The starting design is a 67-residue minibinder of four helices, modelled against an SRPBCC family protein from Actinomycetes.

Target: MTFEPATQRIDRVSIVDAPIDAVWATVTSPEGINAELRPYLKMTVPGPFRGRTIADIEPGTRLGRSYFLLFGAVPIDFDDITVAEIDPGRRFREQSTMMSMSRWVHERTLRPLGEDRTEVVDAVSFVPRLPMGLIPGWGAVLRACLSFLFGHRHRRLQAHLAGSGPGADR

Starting design: MSEDDDDLTDEEFKQASGKQFVEALADLASGPKNAEKAKKQLKDIVAPYVSDDDFEKFYSAIKKELS

Backbone model:
Amino acid sequence: MTFEPATQRIDRVSIVDAPIDAVWATVTSPEGINAELRPYLKMTVPGPFRGRTIADIEPGTRLGRSYFLLFGAVPIDFDDITVAEIDPGRRFREQSTMMSMSRWVHERTLRPLGEDRTEVVDAVSFVPRLPMGLIPGWGAVLRACLSFLFGHRHRRLQAHLAGSGPGADR
Amino acid sequence: MSEDDDDLTDEEFKQASGKQFVEALADLASGPKNAEKAKKQLKDIVAPYVSDDDFEKFYSAIKKELS
Repeated sequence: MTFEPATQRIDRVSIVDAPIDAVWATVTSPEGINAELRPYLKMTVPGPFRGRTIADIEPGTRLGRSYFLLFGAVPIDFDDITVAEIDPGRRFREQSTMMSMSRWVHERTLRPLGEDRTEVVDAVSFVPRLPMGLIPGWGAVLRACLSFLFGHRHRRLQAHLAGSGPGADR
Repeated sequence: MSEDDDDLTDEEFKQASGKQFVEALADLASGPKNAEKAKKQLKDIVAPYVSDDDFEKFYSAIKKELS
């Protein structure tokens, strides 16, 4: 008897007071991604991604395994990363499997709001991996953790890039 | 060695106690009567690495999202 848990979904939208090119450079770099995750998670960087950005990766390339370290110290998950799609300067889609998820899709889209602001949209869908996915409420716990994390990521991104242009402080 | 912390094997990952954290999170899913025990377990696992304030922010946010 095979059971597959329901697909869970998370969406997050916010505005970052920075030009779209600055946001794109940040959100596609390992350093920028880790700046979004700090202090709750550290993402390790697999060799093929080291020293590069998502924008440098040919779609369909398997980047290797990233580990997620809770508070920078306790490994709690991993992500076998594949960059599935890129629209340079605008959007990327990761399609992966994780220890906690049998299916993970994360799409981040940027839209310019004039010259000094950028709308950032995250759309995530996932399927919790069995056998944990059979536990009632586990999907809700995962969704709660991820909702917190993506809210935090957006606040970190906003804070990190605030004032990247002189006019942004007016 | 310390500079290679980013290159974990699956066996090293298993040995690093991350499963205990995931199990404590699962206890949180079991209902409110397990919440205080789960919180203590989560805190004990991360206490060497994180301030009490940062843990409380994390935990409070998770509880808010679950409600």

The binder's acidic opening loop and first helix lie along the target's strands, where binder F13 nestles among target Y67, P75, I76, D77, F78 and M99. Helix 3 covers target L70 to V74, while helices 2 and 4 meet the greasy target helix running from W138 to F148. All structures and binding outcomes here are computed, not measured.

Q: Binder S2, in the opening loop, makes no lasting target contact. In the model, does S2A tighten or loosen the complex?

A: Neither; the modelled complex is essentially unchanged. Alanine also stays clear of the target, so the lost hydroxyl probably had no binding role.

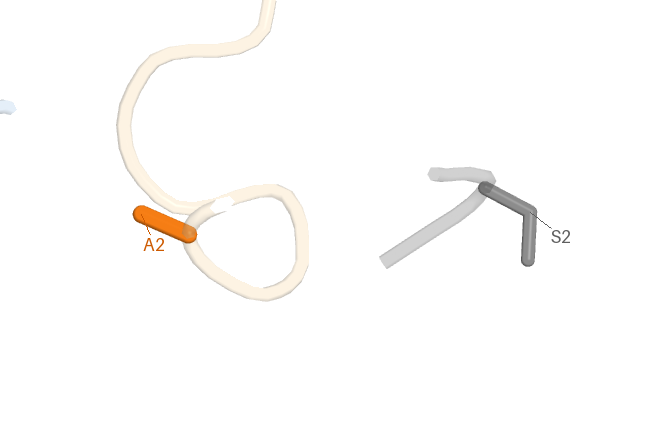
S2A, with the old binder overlaid on the new pose and no target residue close enough to draw; close-ups show old side chains gray, new ones orange and target residues blue. Only one of the repeated predictions is pictured each time, with dashes for its possible hydrogen bonds; some don't hold up in repeat predictions, and the text doesn't count them.

Q: Binder A61, in helix 4, rests against target F148. Does A61V weaken or strengthen the predicted association?

A: It weakens it, and the mutant has no reliable pose. Valine's branched side chain may be too bulky beside that ring.

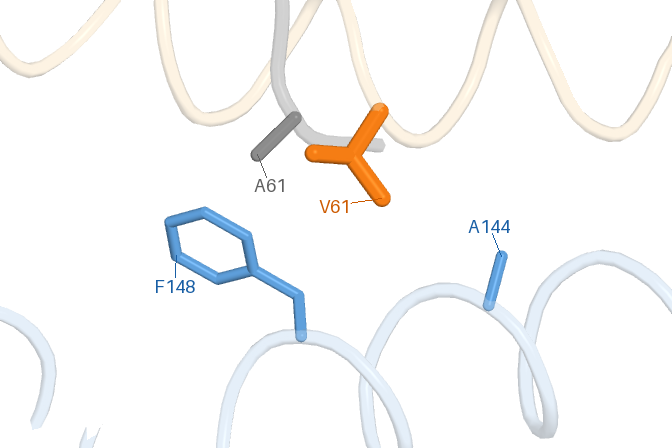
A61V near target A144 and F148.

Q: Binder L25 in helix 2 touches target W138, V141 and C145; F58 in helix 4 touches target Y40, F71 and F148; A61 also meets F148. Is L25Y/F58K/A61I a stronger or weaker binder than the current lead, still the starting design?

A: Weaker, by prediction, with no dependable pose. Added bulk at 25 or 61 could be responsible, as could a charge among aromatic rings at 58.

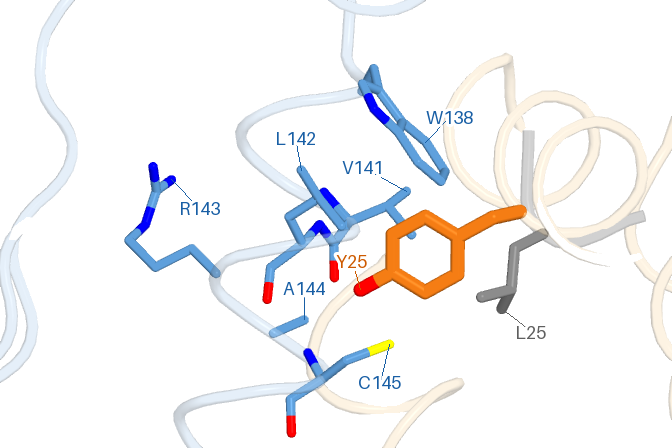
L25Y, with the mutant overlaid on the earlier pose, near target W138, V141 and C145.

Q: Binder K14, in helix 1, has no steady partner on the target. Is K14Y worth synthesizing for tighter binding?

A: Yes, likely: predicted binding improves, and this mutant becomes the current lead. Tyrosine finds no partner either. Elsewhere, binder F58 gains target L70 and binder E65 gains target F148, while some contacts with target T44 and Y67 disappear. These shifts do not clearly explain the gain.

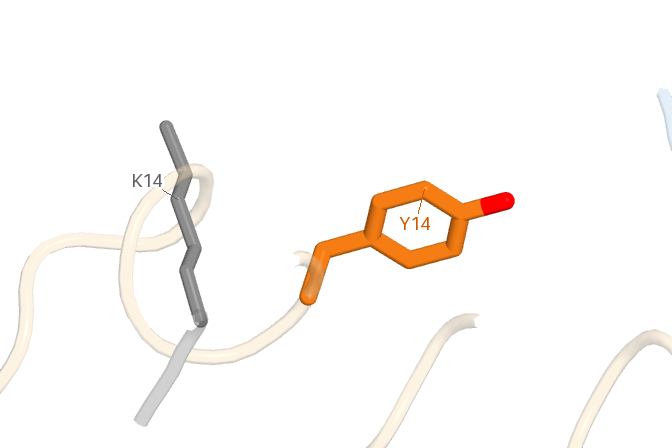
K14Y, with no target residue close enough to draw.

Q: Binder D10, in helix 1, forms a salt bridge with target R65 and touches target F78. Is D10E worse at binding than the current lead?

A: No, they are comparable in the model, and D10 stays. The longer glutamate keeps F78 but loses the bridge. A new backbone hydrogen bond between binder G18 and target P75 may compensate.

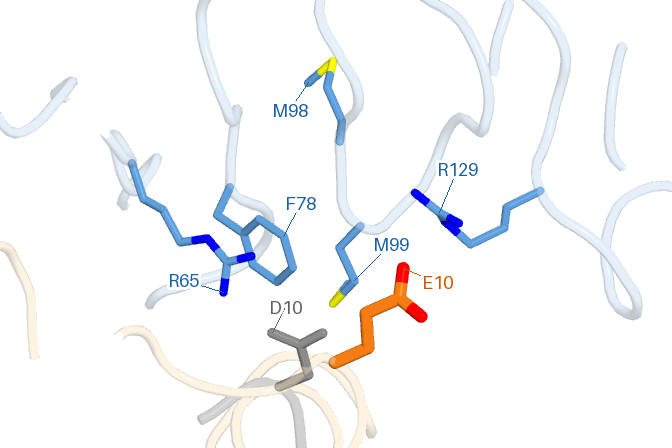
D10E near target R65 and F78.

Q: Binder I45, in helix 3, leans on target V74. Would I45K strengthen the binder's grip?

A: No, the predicted grip weakens greatly. Lysine only grazes V74, and binder E65 loses target S147 and F148. A flexible, charged side chain is probably a poor cover for this hydrophobic strand residue.

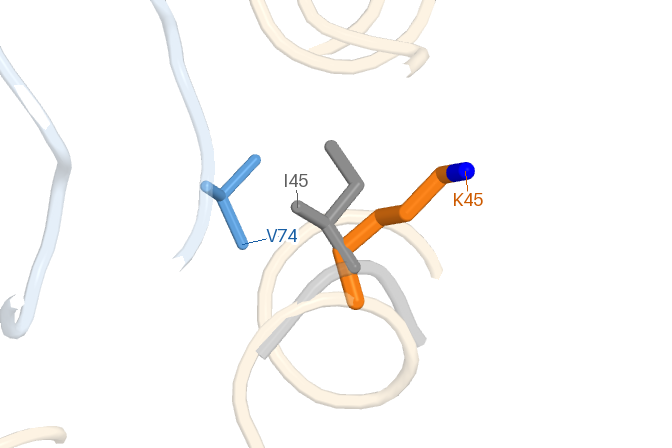
I45K beside target V74.

Q: Binder F13 fills its site between target Y67 and M99, and F21 in helix 2 contacts target L70 and I76. Does F13Y/F21E tighten or loosen the modelled complex?

A: It loosens it greatly, leaving no trustworthy pose. Both changes put polar groups where phenyl rings were sheltered. Burying glutamate's charge seems the costlier, but neither change is tested alone.

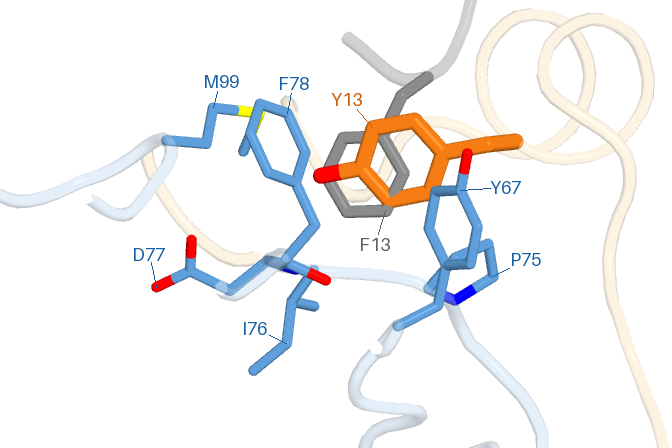
F13Y among target Y67, P75, I76, D77, F78 and M99.

Q: Binder M1, at the chain's tip, has no regular target contact, and A61 sits against target F148. Does M1L/A61G weaken or strengthen the predicted association?

A: It strengthens it greatly, and both changes enter the current lead. L1 reaches target P75, while G61 hardly meets F148. Removing the methyl group may give that ring room, consistent with the poorer mutants carrying valine or isoleucine here, but the credit cannot be divided.

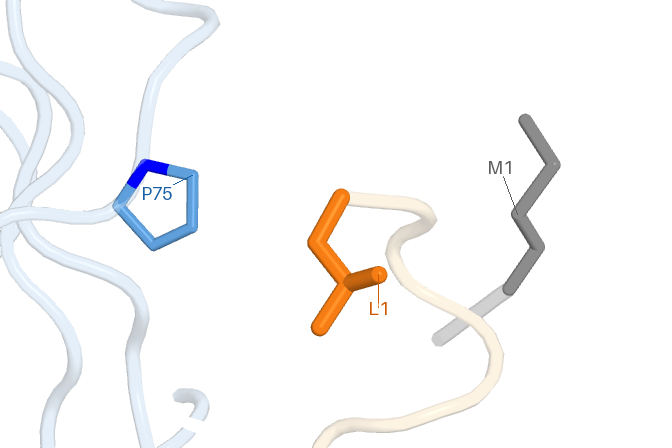
M1L near target P75, with the old binder overlaid on the new pose.

Q: In the binder's loops, D5 has no stable target contact, G18 brushes target P75, and V50 touches target F71. Is D5V/G18P/V50A a stronger or weaker binder than the current lead?

A: Stronger, by prediction, so all three changes are kept. V5 lies against target K42, P18 meets target V74, and A50 retains F71. Binder D7 regains a salt bridge with target R50, though binder L1 leaves target P75. Added nonpolar contact and a loop stiffened by proline are both plausible contributors.

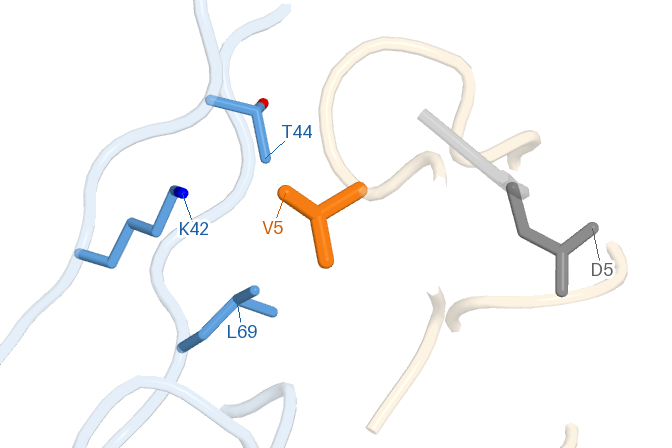
D5V near target K42, T44 and L69, with the old binder overlaid on the new pose.

Q: Binder A26, in helix 2, skims target M132 and W138, while Y59 in helix 4 has no consistent target contact. Is A26L/Y59F worth synthesizing?

A: Probably not; predicted binding looks unchanged, and the current lead stands. L26 engages target M132, I135 and W138, and F59 stays out of contact. Binder V22 loses M132 and binder I45 loses target V74, so gains and losses may cancel.

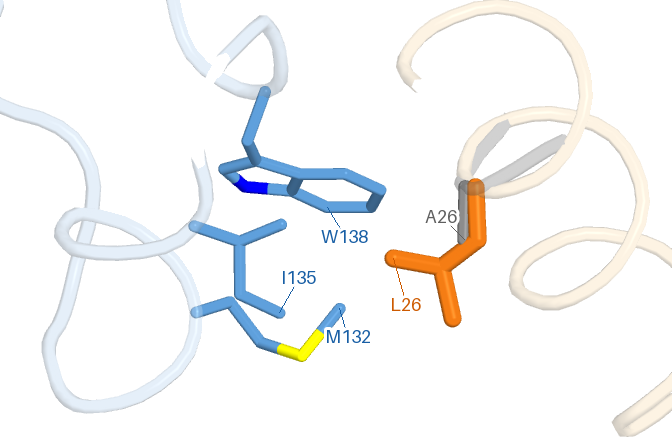
A26L near target M132, I135 and W138.

Q: Binder V22, in helix 2, touches target M132 and W138. Is V22F worse at binding than the current lead?

A: No, the model rates them alike, so valine remains. The ring keeps W138 and swaps M132 for target M99 and S100, while binder D7 loses its salt bridge. The extra bulk seems to redistribute contacts without improving them.

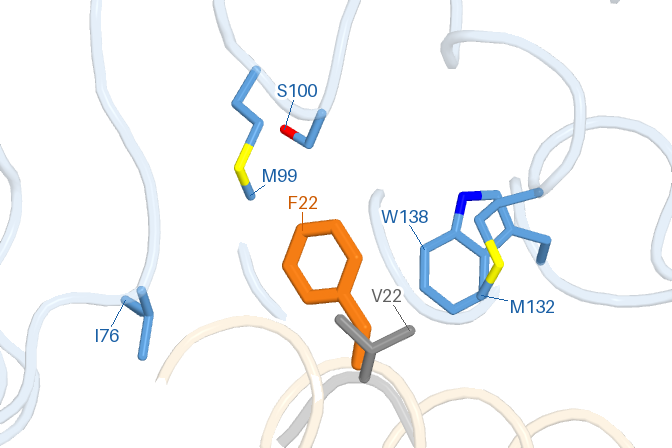
V22F near target M99, S100, M132 and W138.

Q: Binder L66, at the end of helix 4, contacts target V141 and A144. Would L66K strengthen the grip?

A: No, predicted binding stays roughly where it was, and leucine stays. Lysine retains both contacts, probably using its hydrocarbon stem while its charge reaches water.

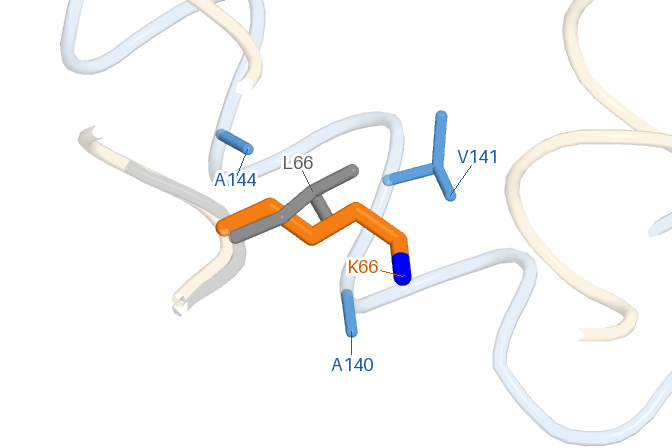
L66K near target A140, V141 and A144.

Q: Binder D7 pairs with target R50, F21 touches target L70 and I76, and E65 in helix 4 spans target A144, S147 and F148. Does D7N/F21T/E65D tighten or loosen the modelled complex?

A: It loosens it. N7 holds R50 by a hydrogen bond instead of a salt bridge, T21 trades L70 for target V74, and D65 reaches only A144. Binder S17 also loses its hydrogen bond to target P75's backbone. The shorter side chains at 21 and 65 may leave hydrophobic surface uncovered.

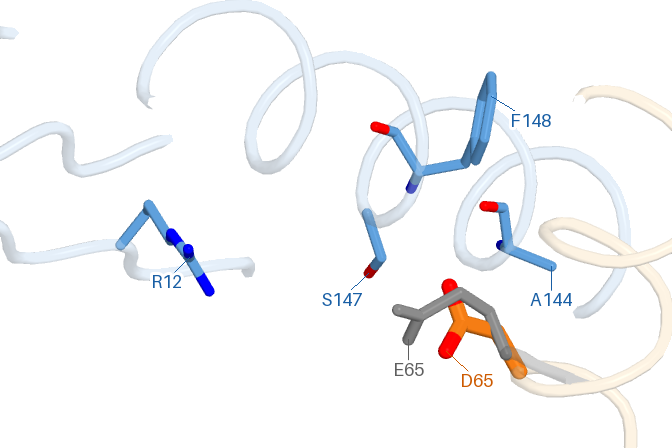
E65D near target A144, S147 and F148.

Q: Binder V46, in helix 3, sits against target L70 and F71. Does V46I weaken or strengthen the predicted association?

A: It does neither, and valine is retained. Isoleucine meets the same residues, suggesting that its extra carbon fits but adds little.

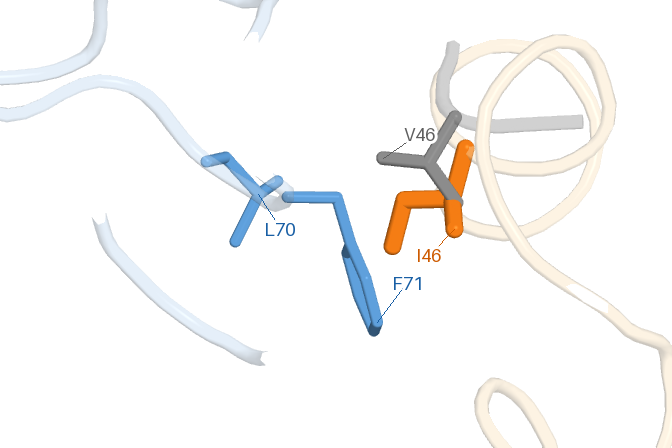
V46I beside target L70 and F71.

Q: Binder D7, in the opening loop, makes a salt bridge with target R50. Is D7N alone a stronger or weaker binder than the current lead?

A: Neither; it is predicted to be about on par, and D7 stays. Asparagine scarcely reaches R50, so this probably exposed bridge seems dispensable. That points to F21T, E65D or both for the earlier triple mutant's loss.

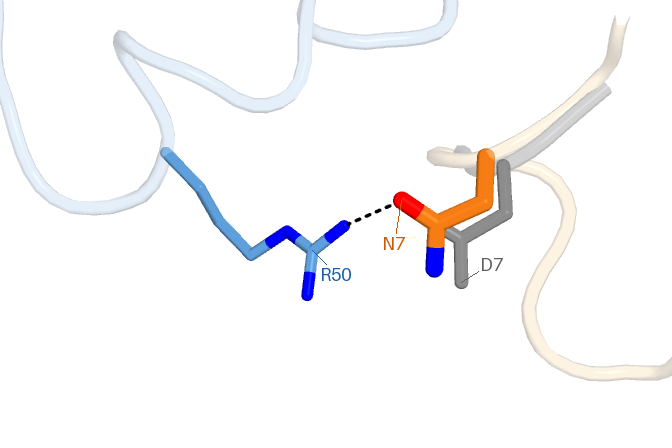
D7N near target R50.

Q: Binder F58, in helix 4, contacts target Y40, L70 and F71. Is F58I worth synthesizing?

A: Probably not; computed binding looks unchanged, so F58 is kept. Isoleucine holds Y40 and F71 and exchanges L70 for target F148. A sizeable hydrophobic side chain apparently suffices without a ring.

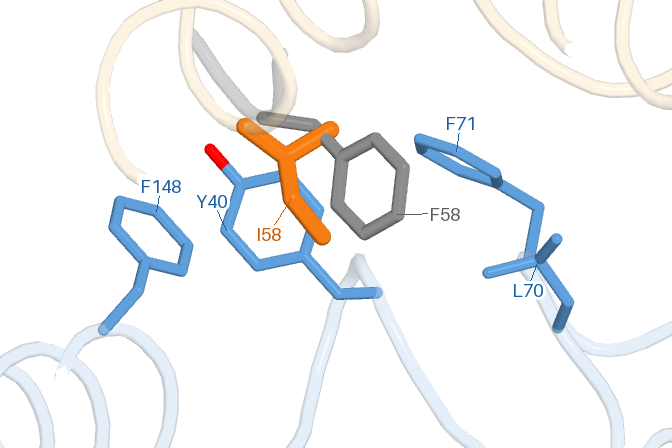
F58I among target Y40, L70, F71 and F148.

The best design overall carries M1L/D5V/K14Y/G18P/V50A/A61G. It has a confidently modelled interface and is predicted to bind far better than the start.

Final design: LSEDVDDLTDEEFYQASPKQFVEALADLASGPKNAEKAKKQLKDIVAPYASDDDFEKFYSGIKKELS

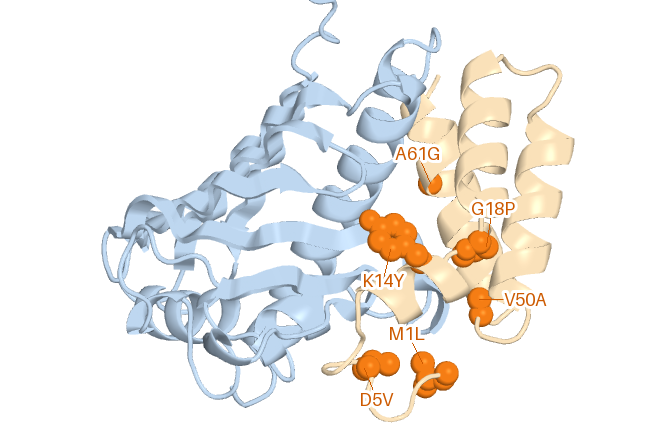
The final complex, with the target pale blue, the binder pale orange and side chains that differ from the start as orange spheres.

Against this target, the predictions favor hydrophobic coverage of two surfaces. On the strands, that means binder F13 in its site around target P75 to F78, F21 against target L70 and I76, and nonpolar residues at binder 45 and 46 over target V74, L70 and F71. Binder 58 accepts phenylalanine or isoleucine. On the target helix, binder V22, L25 and I62 supply nonpolar contact, and E65 supplies reach.

The predictions also favor a tiny residue at binder 61, tyrosine at 14 and, as changes tested only in groups, L1, V5, P18 and A50. The salt bridges from binder 7 and 10 each appear optional, and 66 tolerates lysine. They argue against branched bulk at 61, a positive charge at 45 and, less certainly, polar replacements for F13 and F21.